Interviewer: The target is FliT, a flagellar chaperone from Enterobacterales, and the site is a largely helical surface mixing nonpolar and charged side chains.

Target sequence: MDDIQLIQFLANALKSATQQRDWVQVRNVDKQIASLLSSLSGQPLSEQKRQALMMLKDTHHRVNEICRQQSAELEHKMALHRNNREGAIAYATFGGDEDSE

Starting minibinder, 92 residues: MSEKAEKYLEILKKELKKAIEELEEALKEAEDAGYPKSYIEKKKRLIDDAKEILEEGDADALSDIIEDAQGEVALSFFVRAFLEYLLEEDED

This is the structural model for those sequences.
């Protein structure tokens, strides 16, 4: 698989893993992209290879925006877990109902 | 708890622990790079919250946050920066 085919393959793999919300796979693809980019360092870029890398950059940027949403979601869930613990403590303190909720 | 439920809980804790270790590495890299203190403190709080769930959470709490924690560390800053570097026909 030549470099252009590999760049295109990794961009598509990144899209697919993101659409499936398979973040472990997104991270694995990201590591493969890192390896590819390191191998390209110091080499002249053909116009076709440059265009493929620009498409990969665009794809990577879009996935990054989705991952930033994951960060906000994680913060939100952590706040809910903290509030639930605080609420459970308050509920137990005022203690009413022991049997059913 | 059934044997399957105990094994499931063990798997969840293993996965969350791995994600927490990656978050700690990313935090250390951000500290070394001189990121703003507010960013560092926010990430530390996130990690501390995740560690509390790792130690005290049931399967529901663990499963609720694992996917998001994995998403938080899914893309490295390195790949983005390197792509910009390689394609640096600077817009200056």
């Amino acid at each position: 698989m030549d470099d252009i085919q590999l760049i295109q393959f990794l961009a598509n793999a990144l899209k697919s893993a993101t659409q499936q919300r398979d973040w472990v796979q997104v991270r694995n693809v990201d590591k493969q992209i890192a390896s590819l980019l390191s191998s390209l360092s110091g080499q002249p870029l053909s116009e076709q290879k440059r265009q493929a890398l620009m498409m990969l950059k665009d794809t990577h940027h879009r996935v990054n925006e989705i991952c930033r949403q994951q960060s906000a979601e994680l913060e939100h869930k952590m706040a809910l877990h903290r509030n639930n613990r605080e609420g459970a403590i308050a509920y137990a303190t005022f203690g009413g109902d022991e049997d059913s909720e | 708890m059934s044997e399957k439920a105990e094994k499931y809980l063990e798997i969840l804790k293993k996965e969350l622990k791995k994600a927490i270790e990656e978050l700690e590495e990313a935090l250390k890299e951000a500290e070394d790079a001189g990121y703003p203190k507010s960013y560092i403190e926010k990430k530390k709080r996130l990690i501390d919250d995740a560690k509390e769930i790792l130690e005290e959470g049931d399967a529901d709490a663990l499963s609720d946050i694992i996917e998001d924690a994995q998403g938080e560390v899914a893309l490295s800053f390195f790949v983005r920066a390197f792509l910009e570097y390689l394609l640096e026909e600077d817009e200056d």

What is the evidence?

Designer: Every structure and outcome here is computed, and no binding has been measured.

Interviewer: What happens when the binder carries D49→A + E56→D + D64→E?

Designer: The starting design has no reliable placement on FliT, so these acids in helices 2 and 3 have no known partners. Predicted binding stays about level, and the placement remains uncertain. We keep the start.

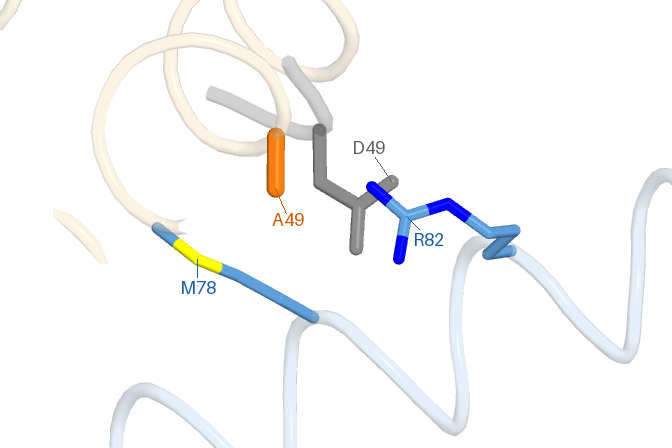
D49→A with target M78 and R82, showing the old side chain in gray, the new in orange and target residues in blue. Throughout, dashed lines are the polar contacts of just the one model drawn; the text goes by what most predictions agree on, which may be fewer bonds.

Interviewer: Predict the consequence of I65→H + L87→F.

Designer: These sit in helices 3 and 4, partners unknown. Expect weaker engagement, with no dependable contacts to explain it.

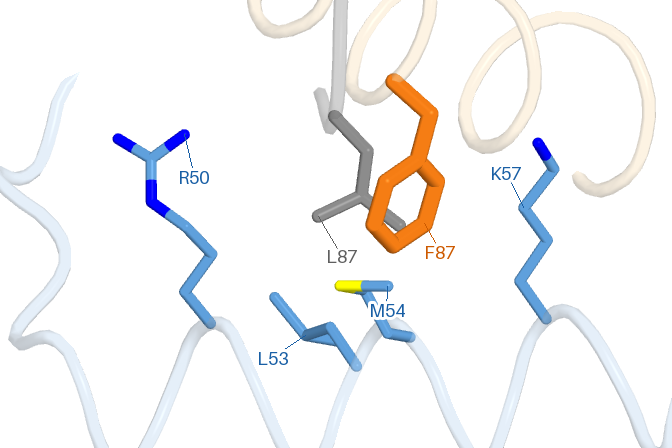
L87→F with target R50, L53, M54 and K57.

Interviewer: Is D64→I + A74→G + V79→R neutral?

Designer: No, it's predicted to be detrimental. Glycine may loosen the loop before helix 4, while arginine adds charge to that helix, but no trustworthy pose supports either explanation.

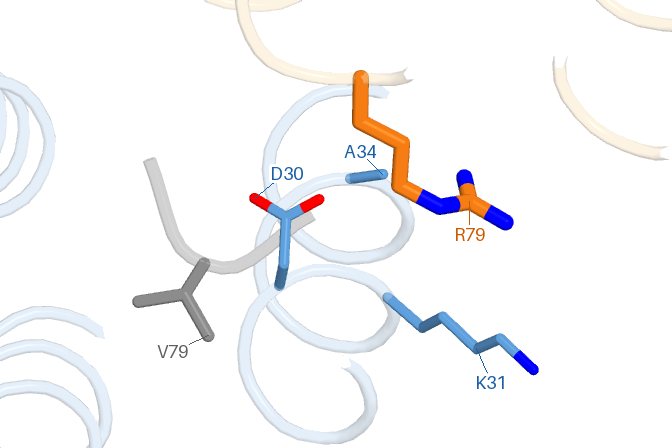
V79→R with target D30, K31 and A34, the old binder overlaid on the new pose.

Interviewer: What does D49→L + V79→T do?

Designer: Helix 2 loses a charge and helix 4 gains a hydroxyl. Modelled binding hardly moves, and the interface stays unresolved.

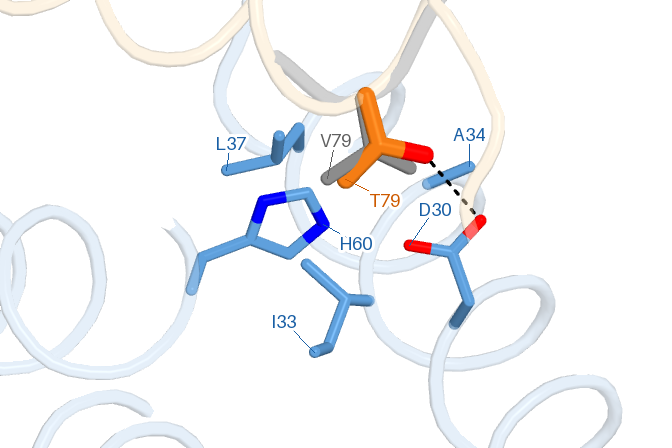
V79→T with target I33, A34, L37 and H60.

Interviewer: Your forecast for A26→Q + E67→D + Q70→R?

Designer: I expect little change in engagement from these polar replacements in helices 1 and 3. The binder still has no clear placement.

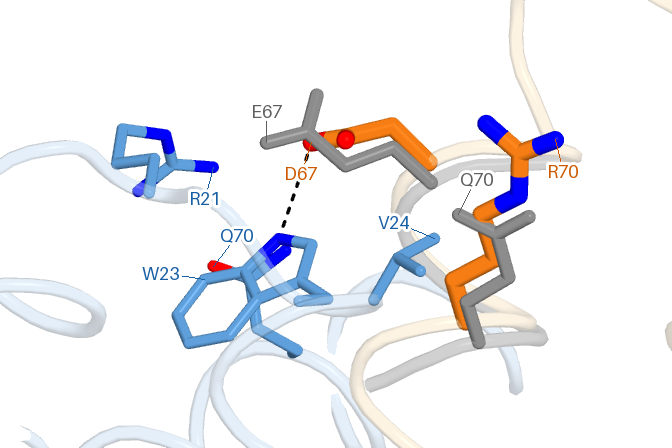
E67→D + Q70→R with target R21, W23, V24 and Q70.

Interviewer: Is E67→Y + G71→W + E89→D a neutral change?

Designer: No, the computed effect is harmful. Large rings may crowd the end of helix 3, though their contacts are unknown and helix 4 changes too.

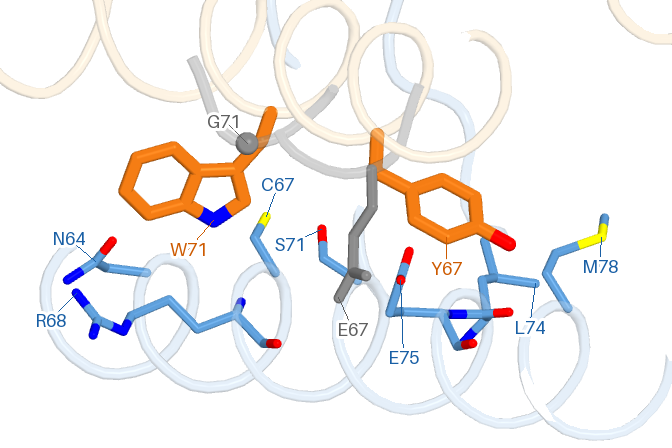
G71→W + E67→Y with target C67, S71 and L74, the old binder overlaid on the new pose.

Interviewer: What happens with I65→V + L75→P + R80→L?

Designer: These span helix 3, the loop and helix 4. Predicted binding holds roughly steady despite proline's rigidity, again without a settled pose.

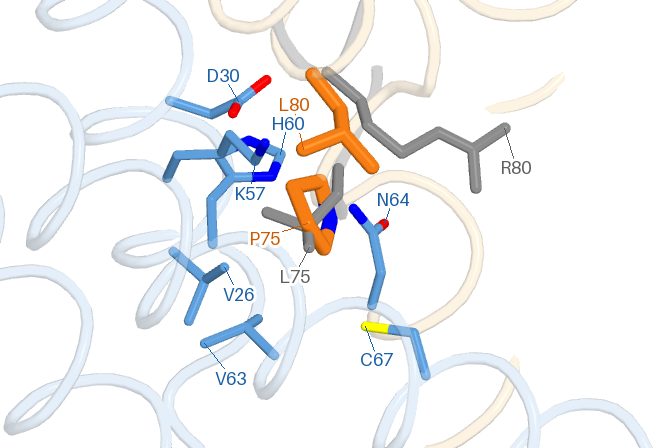
L75→P + R80→L with target D30, H60, V63 and C67.

Interviewer: Predict engagement for R45→Y + Q70→V.

Designer: Polar positions in helices 2 and 3 become more hydrophobic, and engagement is expected to weaken. The placement is too uncertain to say why.

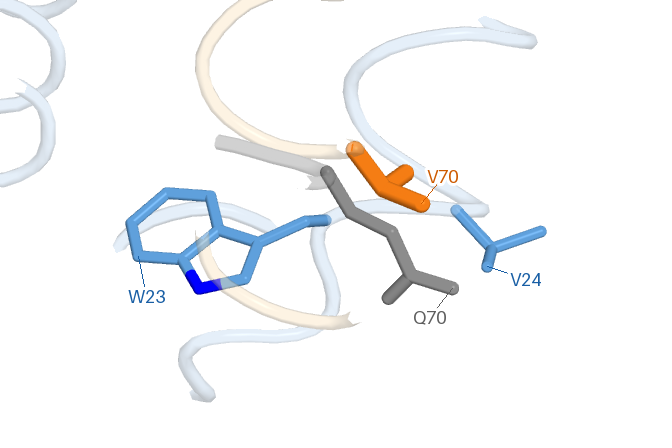
Q70→V with target W23 and V24.

Interviewer: Is E22→A + E67→L neutral?

Designer: Yes, approximately, in the prediction. Removing these acids from helices 1 and 3 leaves the interface undefined.

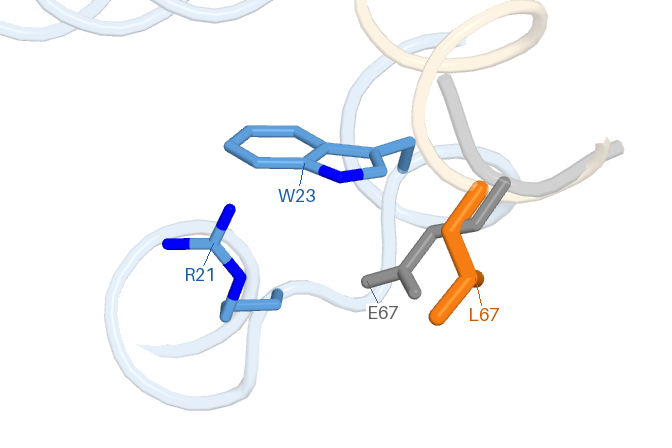
E67→L with target R21 and W23.

Interviewer: How does binding respond to A61→Y + F82→Y?

Designer: Helix 3 gains a ring and helix 4 a hydroxyl. Computed binding stays about level, with no partners to assign.

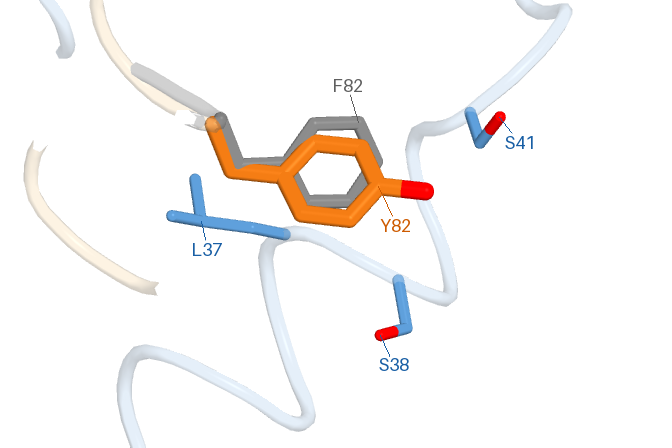
F82→Y with target L37, S38 and S41.

Interviewer: What do you expect from R45→Q + I65→L + E67→K?

Designer: Weaker predicted engagement. Charges change on helices 2 and 3, but no reliable contacts account for the loss. The start remains the best design so far.

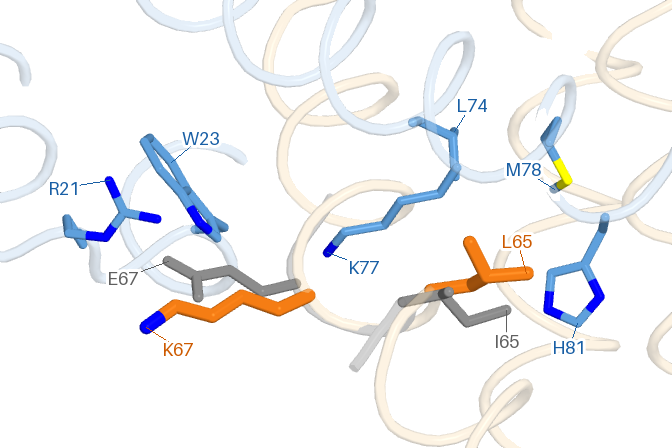
I65→L + E67→K with target R21, W23, L74 and M78.

Interviewer: Is D68→L + A74→Y neutral?

Designer: D68 lies in the binder's helix 3 and A74 in the following loop, neither with known partners. The pair is predicted to be highly beneficial, and we carry it forward.

A credible pose appears. Binder L68 rests against target Q70, E73, L74 and K77, while binder Y74 only grazes target D30. Removing an acid beside target E73 may relieve repulsion, but this step cannot divide the credit between the substitutions.

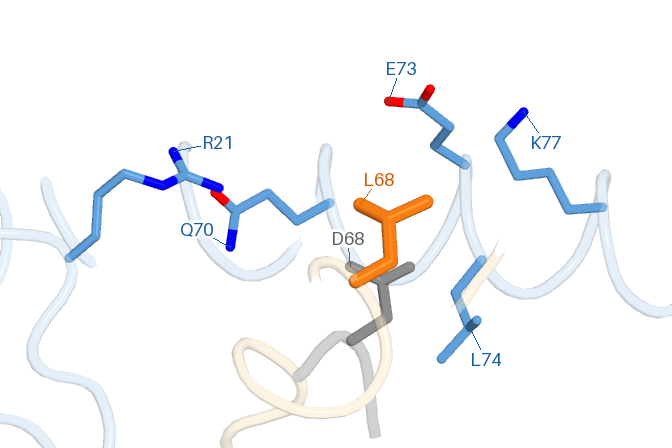
D68→L with target Q70, E73, L74 and K77.

Interviewer: What happens on adding E22→Q + L68→N + L87→Q?

Designer: Binder E22 brushes target V24 and R27, L68 has the contacts just described, and L87 lies against target R50, L53, M54 and K57. Predicted binding improves greatly, making this the best design so far.

Binder N68 hydrogen-bonds to target E73 and K77 while still touching target L74. An uncharged amide plausibly suits these opposite charges better than aspartate or leucine. Binder Q22 keeps its light contacts, and Q87 trades packing for a backbone hydrogen bond with target R50. Elsewhere, binder K42 gains a salt bridge to target E75, though binder L46 loses target M78. Any of the substitutions could contribute.

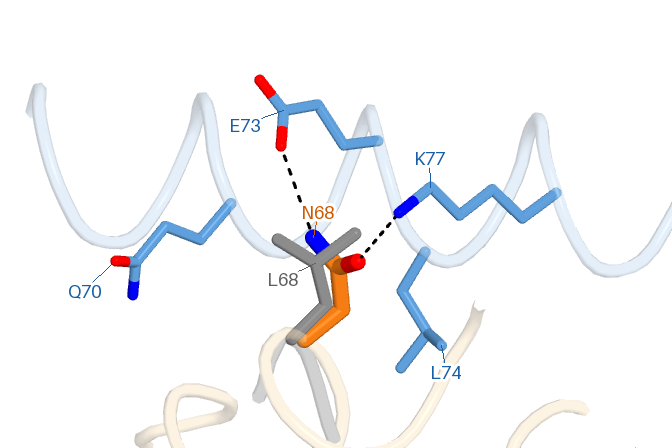
L68→N with target Q70, E73, L74 and K77.

Interviewer: Predict the consequence of K42→D + I65→Y.

Designer: Binder K42, in helix 2, pairs with target E75, and binder I65 nestles against target K77 and M78. Expect much weaker engagement than for the best design so far.

The pose becomes unreliable. Aspartate may repel target E75, and tyrosine may be too bulky for the isoleucine's space. Neither is kept.

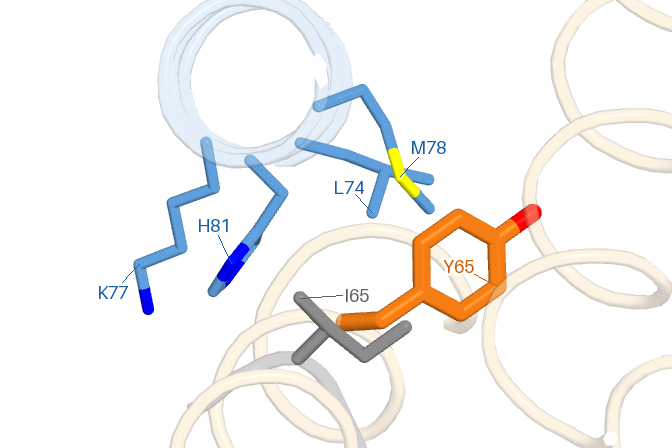
I65→Y with target L74, K77, M78 and H81, the variant overlaid on the earlier pose.

Interviewer: Is K42→R + D49→E + L83→F neutral?

Designer: Binder K42 pairs with target E75, D49 meets target M78 and R82, and L83, in helix 4, touches target L37, K57 and H60. The change is predicted to be beneficial, and all three substitutions are kept.

Binder R42 and E49 preserve the salt bridges to target E75 and R82. F83 retains the leucine's partners and also reaches target L56. Binder L46 now meets target L74 and M78, and binder A61 meets target H81. The ring may fill its hydrophobic patch more fully, although the longer charged side chains could matter as much.

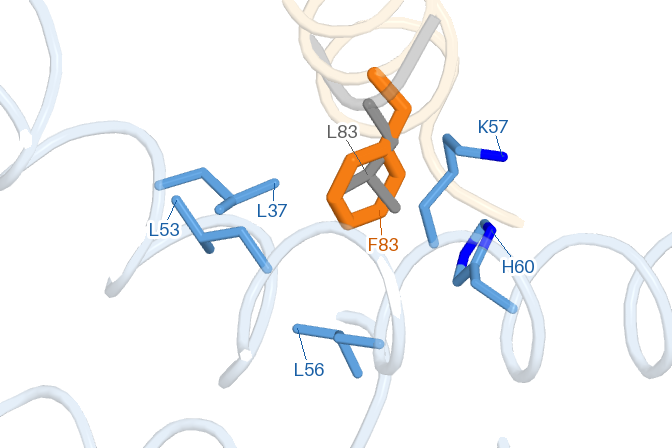
L83→F with target L37, L56, K57 and H60.

Interviewer: What happens with Q70→R + F82→L?

Designer: Binder Q70 skims target W23, and binder F82 leans on target L37. Modelled binding deteriorates sharply, so both are dropped.

No dependable pose remains. Leucine may cover target L37 less well, or arginine may be unwelcome near target W23, but such modest contacts don't fully explain the loss.

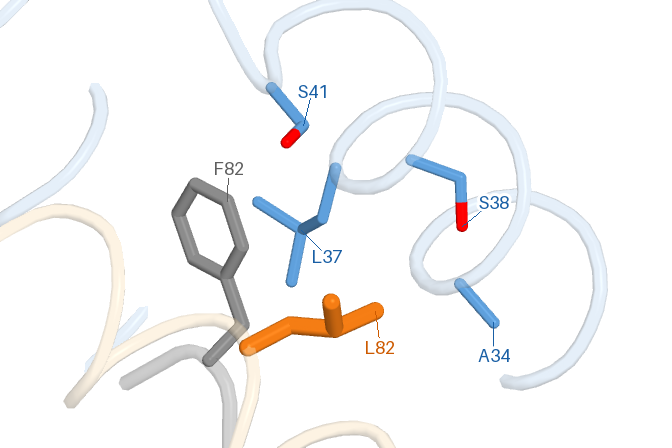
F82→L with target A34, L37, S38 and S41.

Interviewer: Your prediction for V73→A + F78→R + Q87→L?

Designer: The binder's loop residue V73 sits against target W23 and R27. In helix 4, F78 covers target A34, L37 and S38, while Q87 lightly touches target M54 and K57. Predicted engagement is far weaker, and nothing is carried forward.

Binder A73 only brushes target R27, and R78 finds no stable partner. Binder L87 does settle against target L53 and M54, but the packing lost at the other positions probably outweighs that.

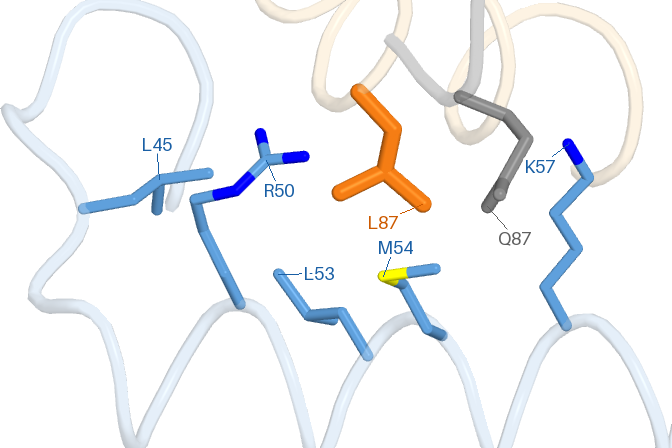
Q87→L with target R50, L53, M54 and K57, the old binder overlaid on the new pose.

Interviewer: Is D64→E + F83→E + L86→E neutral?

Designer: Binder D64 forms a salt bridge with target K77 and a hydrogen bond with target H81. F83 contacts target L37, L56, K57 and H60, and L86 contacts target L53 and M54. The change is predicted to be severely detrimental and is discarded.

The pose shifts. Binder E64 keeps only a backbone hydrogen bond with target K77, E83 has no lasting contact, and E86 pairs with target K57 instead. Acids likely suit this hydrophobic patch poorly, even with a new salt bridge.

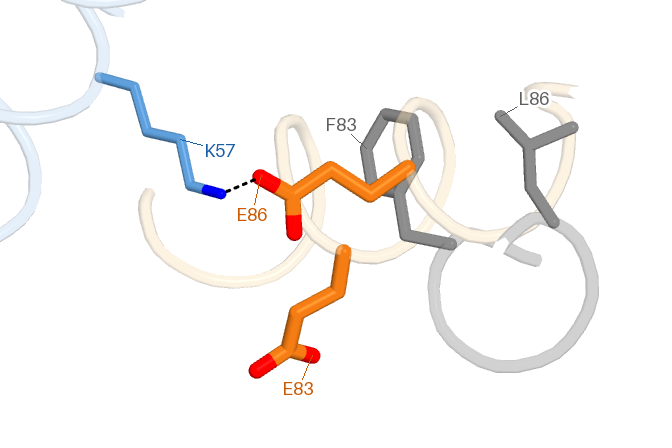
F83→E + L86→E with target K57, the old binder overlaid on the new pose.

Interviewer: What does L46→I + Y74→A + Q87→L do?

Designer: Binder L46, in helix 2, lies across target L74, E75 and M78. Y74 grazes target D30, and Q87 grazes target M54 and K57. Computed binding falls steeply, so these are left behind.

Binder I46 loses target L74, while A74 meets target W23 and V26, and L87 meets target R50, L53, M54 and K57. Polar links to target K31, Q70 and S71 disappear, although binder R42 picks up S71. The new packing may come at the expense of the wider fit, but no single cause is isolated.

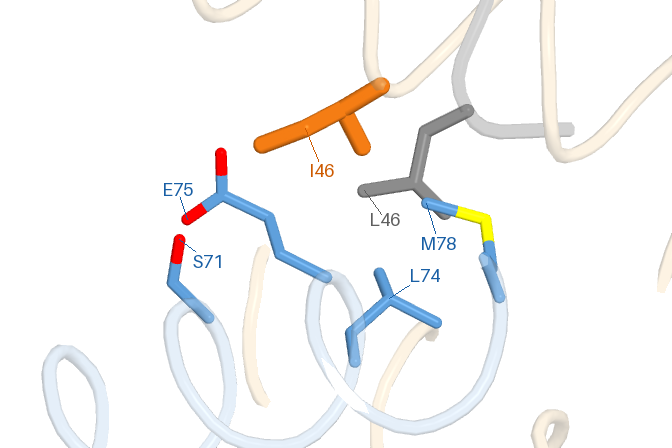
L46→I with target S71, L74, E75 and M78.

Interviewer: Which design is best overall?

Designer: The one carrying E22→Q + K42→R + D49→E + D68→N + A74→Y + L83→F + L87→Q. It has a confidently modelled interface and is predicted to bind far better than the start.

Final sequence: MSEKAEKYLEILKKELKKAIEQLEEALKEAEDAGYPKSYIERKKRLIDEAKEILEEGDADALSDIIENAQGEVYLSFFVRAFFEYLQEEDED

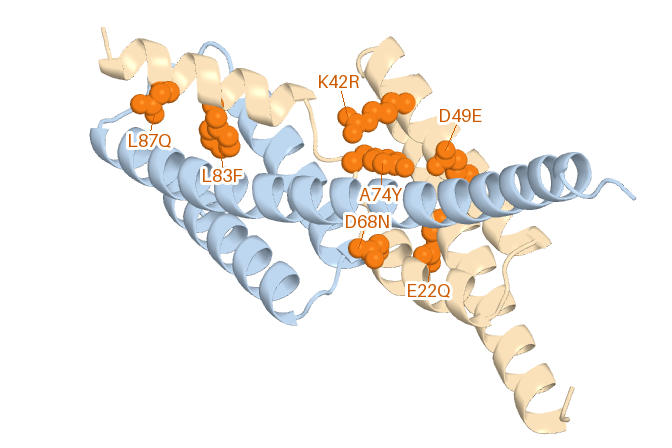
The final complex, with the target pale blue, the binder pale orange and side chains that differ from the start as orange spheres.

Interviewer: What does FliT want from a binder?

Designer: The predictions favor a hydrophobic face on helix 4, with binder F78, V79, F82, F83 and L86 covering the target patch around A34, L37, L53 and L56. Binder L46, I53 and I65 supply aliphatic packing around target M78, and loop residues V73 and L75 meet target W23 and V63 respectively.

Around that packing, they favor matched polar groups: a neutral amide at binder position 68 for target E73 and K77, a base at 42 for target E75, and acids at 49 and 64 for target R82 and K77. Binder Y74 and Q87 belong to the favored combination, though their light contacts don't show why.

They disfavor charges on the hydrophobic face, an acid at binder position 42, a bulky ring at 65, and smaller side chains at 73, 74 or 82. Each warning comes from substitutions made together, so the overall pattern is firmer than any single position.